Engineer: The site on this bacterial 4a-hydroxytetrahydrobiopterin dehydratase is mostly helical, with leucines set among acidic, basic and amide side chains. How does an antibody Fv cover the greasy parts while satisfying the polar ones? Numbering runs sequentially along each chain.

Target: MQWNEKDKSISKTFEFNSYLDGIDFVNEIANLAEQENHHPDITIGYCKVTITLTTHDAGEITEKDYRLAKLIDDLRG

Starting Fv: VH: DVKLVESGGGLVKLGGSLKLSCAASGFTSNVLLLSWVRQTPEKRLELVATIYDDGYVLYHPDTMKGRFTISRDNAKNTLYLQMSSLKSEDTALYYCARLKASLGLGFDYWGQGTTLTVSS VL: DVVMTQTPLSLPVSLGDPASISCRSSQSLVLSNGSSRLHWYLQKPGQSPKLLIYKVSERFSGVPDKFSGSGSGTDFTLKISRVEAEDQGVYFCSQALQFPITFGGGTKLEIK

In silico complex, binder last:
């Protein structure tokens, strides 16, 4: 699944076998975000997690967004 | 077969320069994070640098800044470490290693290493 | 930098006996979800390091279940239930909470 680019942001929805697996994923992302000092918007649904990335200071997508997106994909892979 | 193979090590005088290479092969997907890790004669392991697939340097220690430059060429699947102003403390076995987020930023593949010896 | 301290530095063990290796970090490795990025590597004689245990207690692919990891915060332990000749080598702990990733000084395990 690729990241969807829209409205100066990128987003991707990840699906899980259980709600708590999604919560664990969110916590791993939070730790990466703190490490990179770059933080996504995260929406938690039933066994689904949607990640949205943009660079607020720039008002657009930057390389920081793409790099964090790659790290997030690497968590699953 | 997945392989990381280092090369370019040797004997160099104080203040000299050397470029290390690491050839990556057999990976079926993008290799996001690659690192140079060195092992000193005292057997201590030290992270030298880490780089993203797009060339952005994730980590480079201040003490080696200006002397060592990490880079990679994805068309050749090769990681580089350019070293200059070499000091005796740079004598070590230099490993190329892959870092994975799914392993909590653990190193899952290591090469066999290439040796740098800095002599006076 | 996070300093990792291993004890003992040398661990002679009789064949078939259990072994225990301690690793201590200079600061807490606990992440917001209670997990820790504490890993163990084994470097057998003449070989490169290989990942053994990741995230405190997860065995890497192909690692036998005689290896177990535990601990939290600043104190972590690697246990080997029955030591065999092929378990000889230097064991390293490592933290990946923050860069630079740092390693302990190593524990050399030998059959006495």
């Amino acid at each position: 699944m690729q990241w969807n680019e829209k409205d100066k942001s990128i987003s991707k929805t990840f699906e899980f076998n259980s709600y708590l697996d999604g919560i664990d994923f969110v916590n791993e992302i939070a730790n990466l975000a703190e490490q990179e000092n770059h933080h996504p918007d995260i929406t938690i649904g039933y066994c689904k997690v949607t990640i949205t990335l943009t660079t607020h200071d720039a008002g657009e997508i930057t390389e920081k967004d793409y790099r964090l997106a790659k790290l997030i994909d690497d968590l699953r892979g | 077969d997945v392989k990381l193979v280092e090369s370019g090590g040797g004997l160099v005088k104080l203040g000299g320069s050397l470029k290390l290479s690491c050839a990556a092969s057999g990976f079926t997907s993008n290799v996001l994070l690659l690192s140079w890790v060195r092992q000193t004669p005292e057997k201590r392991l030290e992270l030298v640098a880490t780089i993203y697939d797009d060339g952005y340097v994730l980590y480079h220690p201040d003490t080696m800044k200006g002397r060592f430059t990490i880079s990679r060429d994805n068309a050749k699947n090769t990681l580089y470490l350019q070293m200059s102003s070499l000091k005796s403390e740079d004598t070590a076995l230099y490993y190329c290693a892959r870092l994975k987020a799914s392993l909590g930023l653990g190193f899952d593949y290591w090469g066999q290493g290439t040796t740098l010896t800095v002599s006076s | 930098d996070v300093v990792m301290t291993q004890t003992p530095l040398s661990l002679p063990v009789s064949l078939g006996d259990p072994a225990s290796i301690s690793c201590r970090s200079s600061q807490s490795l606990v992440l917001s979800n209670g997990s820790s990025r504490l890993h163990w590597y084994l470097q057998k004689p003449g070989q490169s390091p290989k990942l053994l245990i990741y995230k405190v207690s997860e065995r890497f692919s192909g690692v036998p279940d005689k290896f177990s990891g535990s601990g939290s915060g600043t104190d972590f332990t690697l246990k080997i239930s029955r030591v065999e000749a092929e378990d000889q080598g230097v064991y390293f702990c490592s933290q990946a909470l923050q860069f630079p990733i740092t390693f302990g000084g190593g524990t050399k395990l030998e059959i006495k």

Analyst: Every structure and effect here is computed, with no experimental confirmation. In the starting template, the VH loops lie against target R67, K70, L71, D74 and L75, while VL meets target N27, N31 and Q35.

Engineer: Is the VH L32->P + VH Y56->F variant better, worse or a tie?

Analyst: Far worse, by prediction. VH L32 rests on target K70, L71 and D74, and VH Y56 on R67, but the variant has no reliable pose. Proline may shrink that contact and distort CDR-H1.

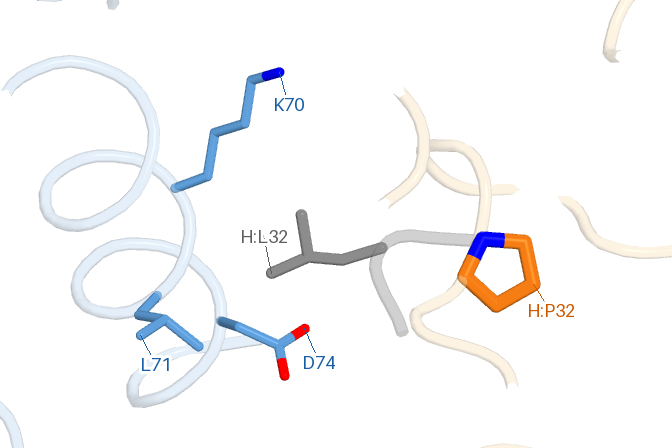
VH L32->P near target K70, L71 and D74, overlaid on the template pose, with the old side chain gray, the new orange and target residues blue. Here and below, any dashes link polar atoms that lie close in one sampled model; the discussion ignores those that don't recur across predictions.

Engineer: Does VH L32->Q + VH Y52->H + VH S102->K + VL N33->Y make the association less stable?

Analyst: Yes, much less in the model. The template's VH Y52 hydrogen-bonds to target E36 and lies against R67 and L71, VH S102 touches L75, and VL N33 touches N27. The variant's placement is uncertain, but more polar residues at VH 32 and 52 plausibly suit target L71 poorly.

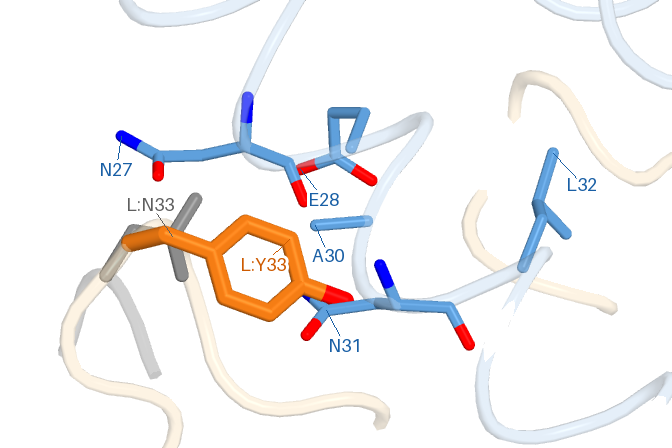
VL N33->Y overlaid on the template pose, near target N27, E28, A30, N31 and L32.

Engineer: Would VH Y52->R + VL N33->K be worth keeping?

Analyst: No, predicted binding declines sharply, and no convincing pose emerges. Arginine would replace a ring lying on target R67 with a like charge, though the lysine near N27 may also contribute.

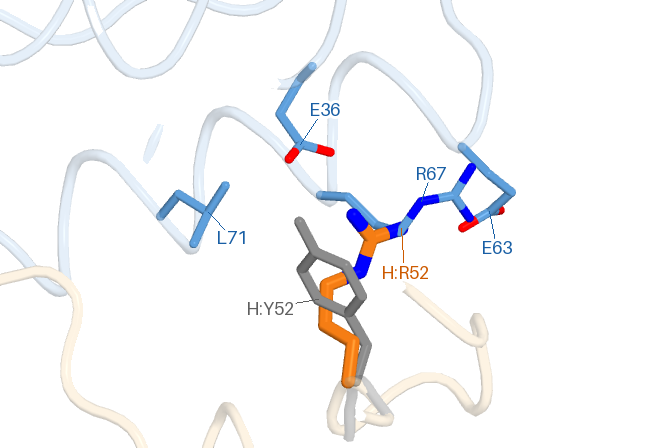
VH Y52->R overlaid on the template pose, near target E36, E63, R67 and L71.

Engineer: Does VH D53->K + VH L99->I hold the target more firmly?

Analyst: No, far less firmly in the prediction, with no dependable pose. VH D53 forms a salt bridge with target K70, so reversing its charge probably turns attraction into repulsion. VH L99 only grazes D74.

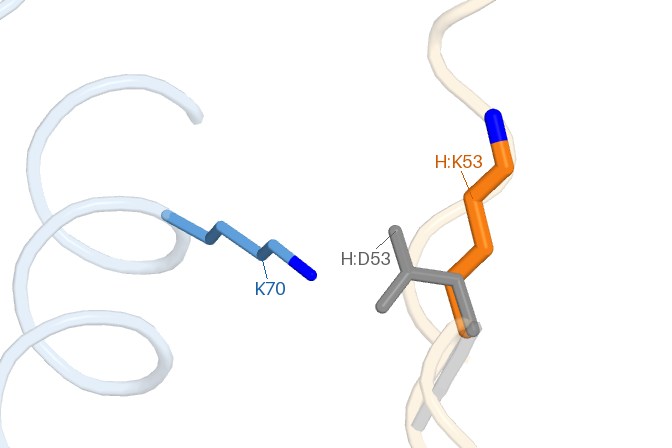
VH D53->K overlaid on the template pose, beside target K70.

Engineer: Should VH L32->P + VH K100->R go into affinity maturation?

Analyst: No, it is predicted to undermine binding badly. VH K100 pairs with target D74 and hydrogen-bonds to the G77 backbone. Arginine keeps the charge, so the recurring proline is my suspect, but the pose is too uncertain to tell.

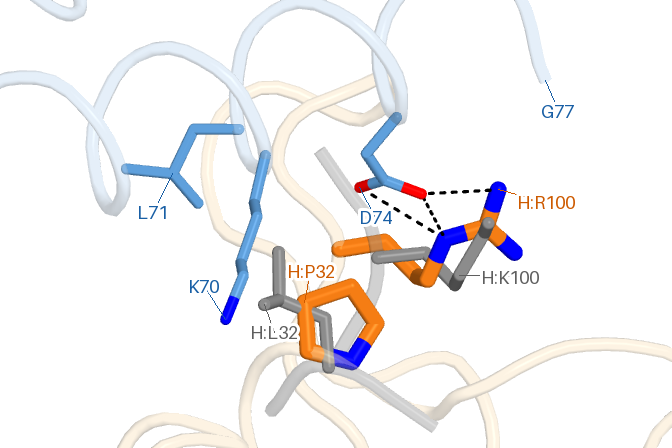
VH L32->P + VH K100->R with target K70, L71, D74 and G77.

Engineer: How would you tag VH L99->V + VL S32->Y?

Analyst: A predicted tie, so the template stays. Valine grazes target D74 just as leucine does. VL 32 trades a hydrogen bond to N31 for ring contact with N27 and A30, perhaps an even exchange.

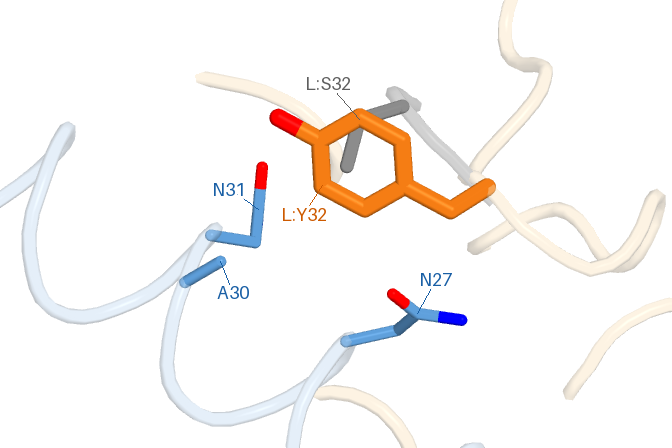
VL S32->Y with target N27, A30 and N31.

Engineer: Does VL S35->Y + VL F99->K destabilize the complex?

Analyst: No, the modelled association becomes more stable, and this is the new template. VL S35 hardly reaches target E28, whereas tyrosine settles against N31. VL 99 swaps contact with Q35 for a salt bridge to E36.

Elsewhere, VL K55 pairs with target E28 and VL N33 hydrogen-bonds to N31, while the VH Y52 bond to E36 and the VH D54 bridge to R67 disappear. Better charge matching along VL may outweigh those losses.

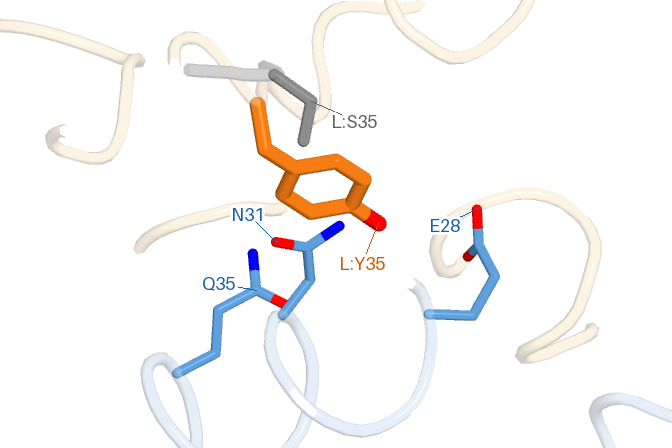
VL S35->Y with target E28, N31 and Q35, the old binder overlaid on the new pose.

Engineer: Is VH K100->H + VL L97->T worth adopting?

Analyst: No, computed binding falls steeply. Histidine still touches target D74 but loses lysine's salt bridge and its hydrogen bonds to the D74 and G77 backbone, probably because it is shorter and mostly neutral. VH A101 also loses its bond to D74, and threonine at VL 97 nearly lets go of Q35.

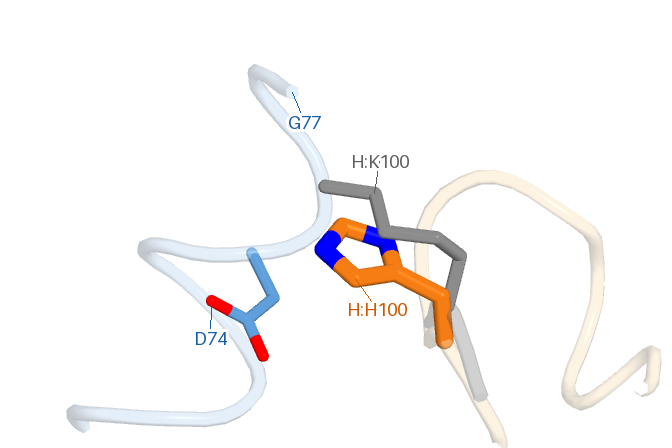
VH K100->H with target D74 and G77.

Engineer: I'm curious whether VH Y56->F + VL L31->I + VL N33->W + VL K55->V gives a firmer grip.

Analyst: No, a much looser one is expected. The phenylalanine and isoleucine keep their contacts with target R67 and N31, and tryptophan reaches N27 while bonding to N31 through the backbone. Valine, however, gives up the E28 salt bridge, a plausible cost, and VL Y35 slips off N31.

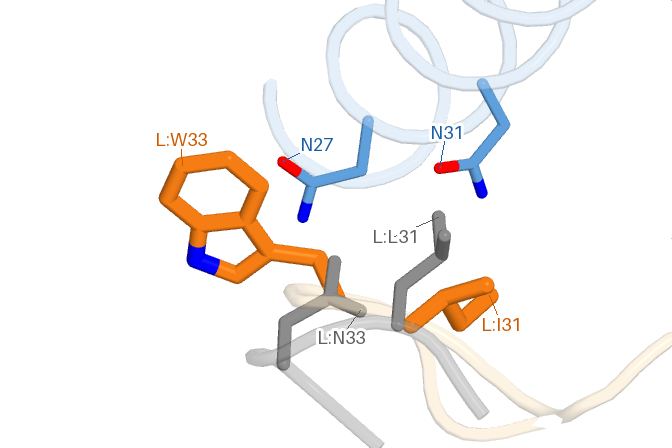
VL N33->W + VL L31->I with target N27 and N31, the old binder overlaid on the new pose.

Engineer: Does VH Y52->R + VH L99->S belong in the maturation round?

Analyst: No, predicted binding suffers heavily and the pose is unresolved. VH L99 has little target contact to lose, so suspicion again falls on arginine displacing the ring from R67 and L71.

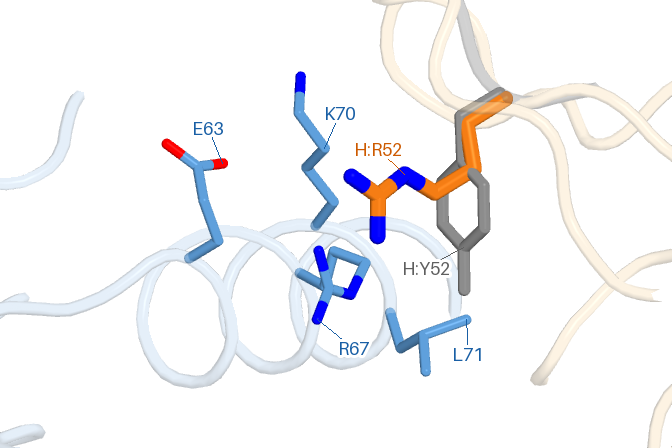
VH Y52->R overlaid on the template pose, near target E63, R67, K70 and L71.

Engineer: Better, worse or tie for VH Y52->D + VH Y56->E + VL L31->K + VL A96->S?

Analyst: Far worse, as modelled. Aspartate loses the ring's hold on target R67 and L71, and lysine loses N31. Glutamate turns contact with R67 into a salt bridge but sits near the like-charged E63. VL S96 adds a backbone hydrogen bond to Q35, yet these polar gains apparently cannot replace the lost packing.

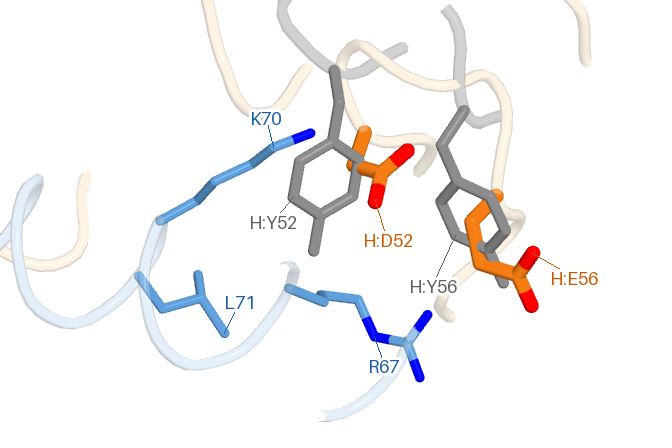
VH Y52->D + VH Y56->E with target R67, K70 and L71.

Engineer: Does VH A101->D + VL L31->F weaken the association?

Analyst: Yes, greatly in the prediction, leaving no trustworthy pose. VH A101 sits against target D74, which would likely repel an aspartate. Phenylalanine might also crowd the spot where VL L31 meets N31.

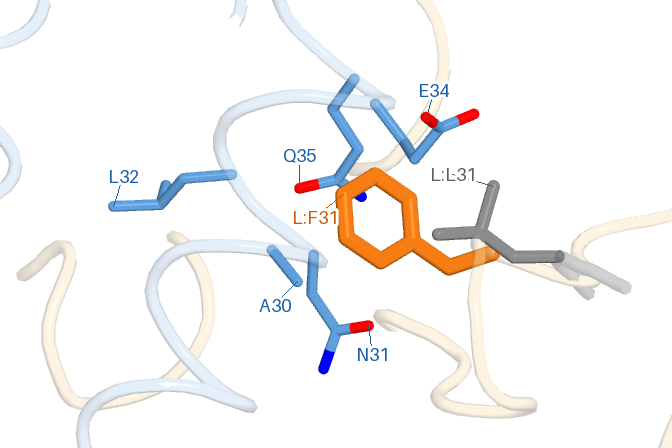
VL L31->F overlaid on the template pose, near target A30, N31, L32, E34 and Q35.

Engineer: Would you keep VH L58->Y + VH S102->R + VH L105->F + VL N33->Y?

Analyst: Yes, predicted binding improves, and it becomes the template. Neither leucine has a steady target contact, but VH Y58 hydrogen-bonds to Q35 and E36, and VH F105 reaches target L32 and L71. VH R102 keeps serine's contact with L75 and adds hydrogen bonds to the D74 and G77 backbone. VL Y33 gives up the N31 bond and just brushes N27. The larger VH residues seem to bridge gaps, though the credit cannot be divided.

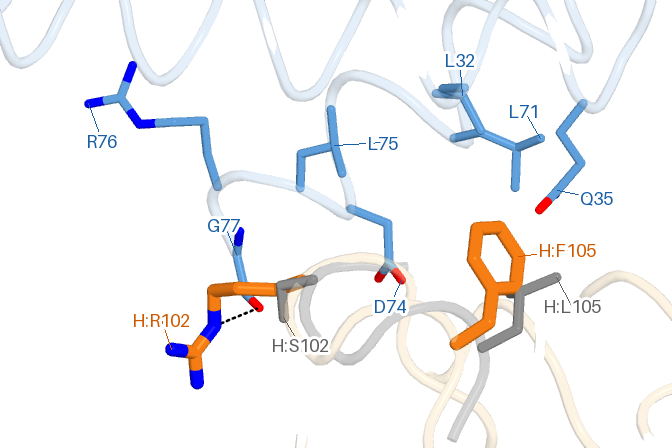
VH S102->R + VH L105->F with target L32, Q35, L71, D74, L75, R76 and G77.

Engineer: Is the target held more firmly with VH L33->I + VH R102->S + VL S32->A + VL Y35->F?

Analyst: No, far less firmly in the model. VH 102 retains target L75 but loses both backbone bonds. Without its hydroxyl, VL 35 loses a hydrogen bond to E28 and only skims E28 and N31. VH Y58 also loses its bond to Q35. Contacts at VH 33 and VL 32 stay negligible, so the lost hydrogen bonds are the likelier cause.

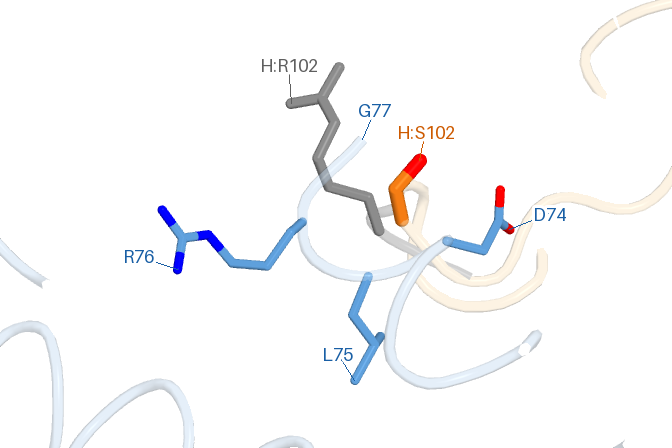
VH R102->S with target D74, L75, R76 and G77.

Engineer: Should VH Y52->F + VH A101->V go forward?

Analyst: Yes, it is predicted to boost binding and becomes the template. Phenylalanine keeps the ring's contacts with target R67, K70 and L71, suggesting the hydroxyl is dispensable. Valine preserves the backbone bond to D74 and extends to L71 and L75. That added hydrophobic contact may offset the loss of the VH K100 and R102 bonds to G77.

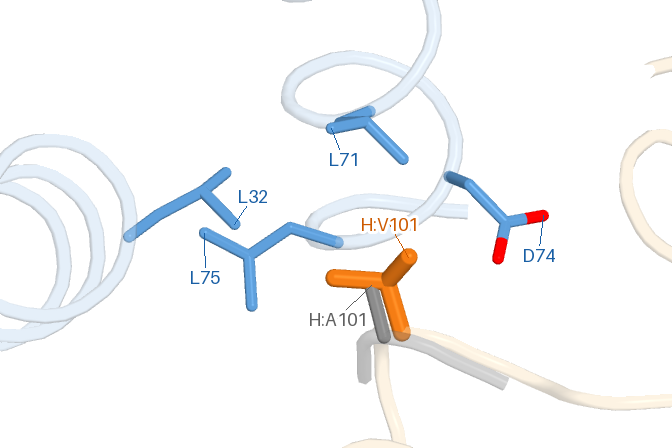
VH A101->V with target L32, L71, D74 and L75.

Engineer: Which design is best overall?

Analyst: That last variant, with a confident modelled interface and far better predicted binding than the start.

Final Fv: VH: DVKLVESGGGLVKLGGSLKLSCAASGFTSNVLLLSWVRQTPEKRLELVATIFDDGYVYYHPDTMKGRFTISRDNAKNTLYLQMSSLKSEDTALYYCARLKVRLGFGFDYWGQGTTLTVSS VL: DVVMTQTPLSLPVSLGDPASISCRSSQSLVLSYGYSRLHWYLQKPGQSPKLLIYKVSERFSGVPDKFSGSGSGTDFTLKISRVEAEDQGVYFCSQALQKPITFGGGTKLEIK

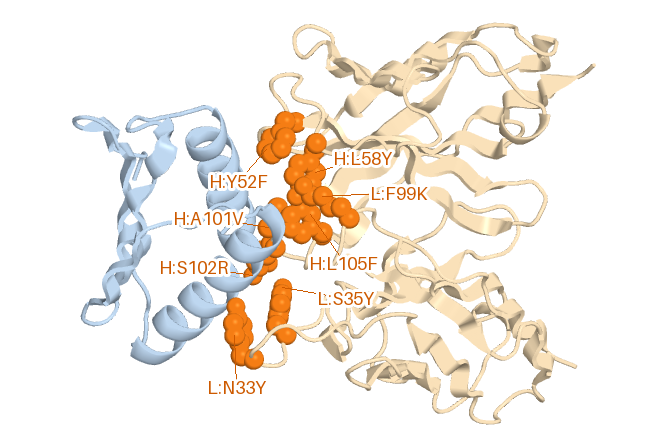
The final complex, target pale blue and binder pale orange, with side chains that differ from the start as orange spheres.

Engineer: What does this target want from a binder?

Analyst: The predictions favor hydrophobic cover for target L32, L71 and L75, supplied by VH L32, F52, V101 and F105, with VH R102 alongside. Around that patch they favor matched charges: VH D53 and D54 against target K70, VH K100 against D74, VL K55 against E28 and VL K99 against E36. Tyrosines at VH 58 and VL 35 suit the acids and amides nearby.

They disfavor proline at VH 32, a charged residue replacing the VH 52 ring, like charges facing target K70 or D74, and stripping the polar groups from VH 100, VL 35 or VL 55. Since every variant combines mutations, each single-position preference remains an inference.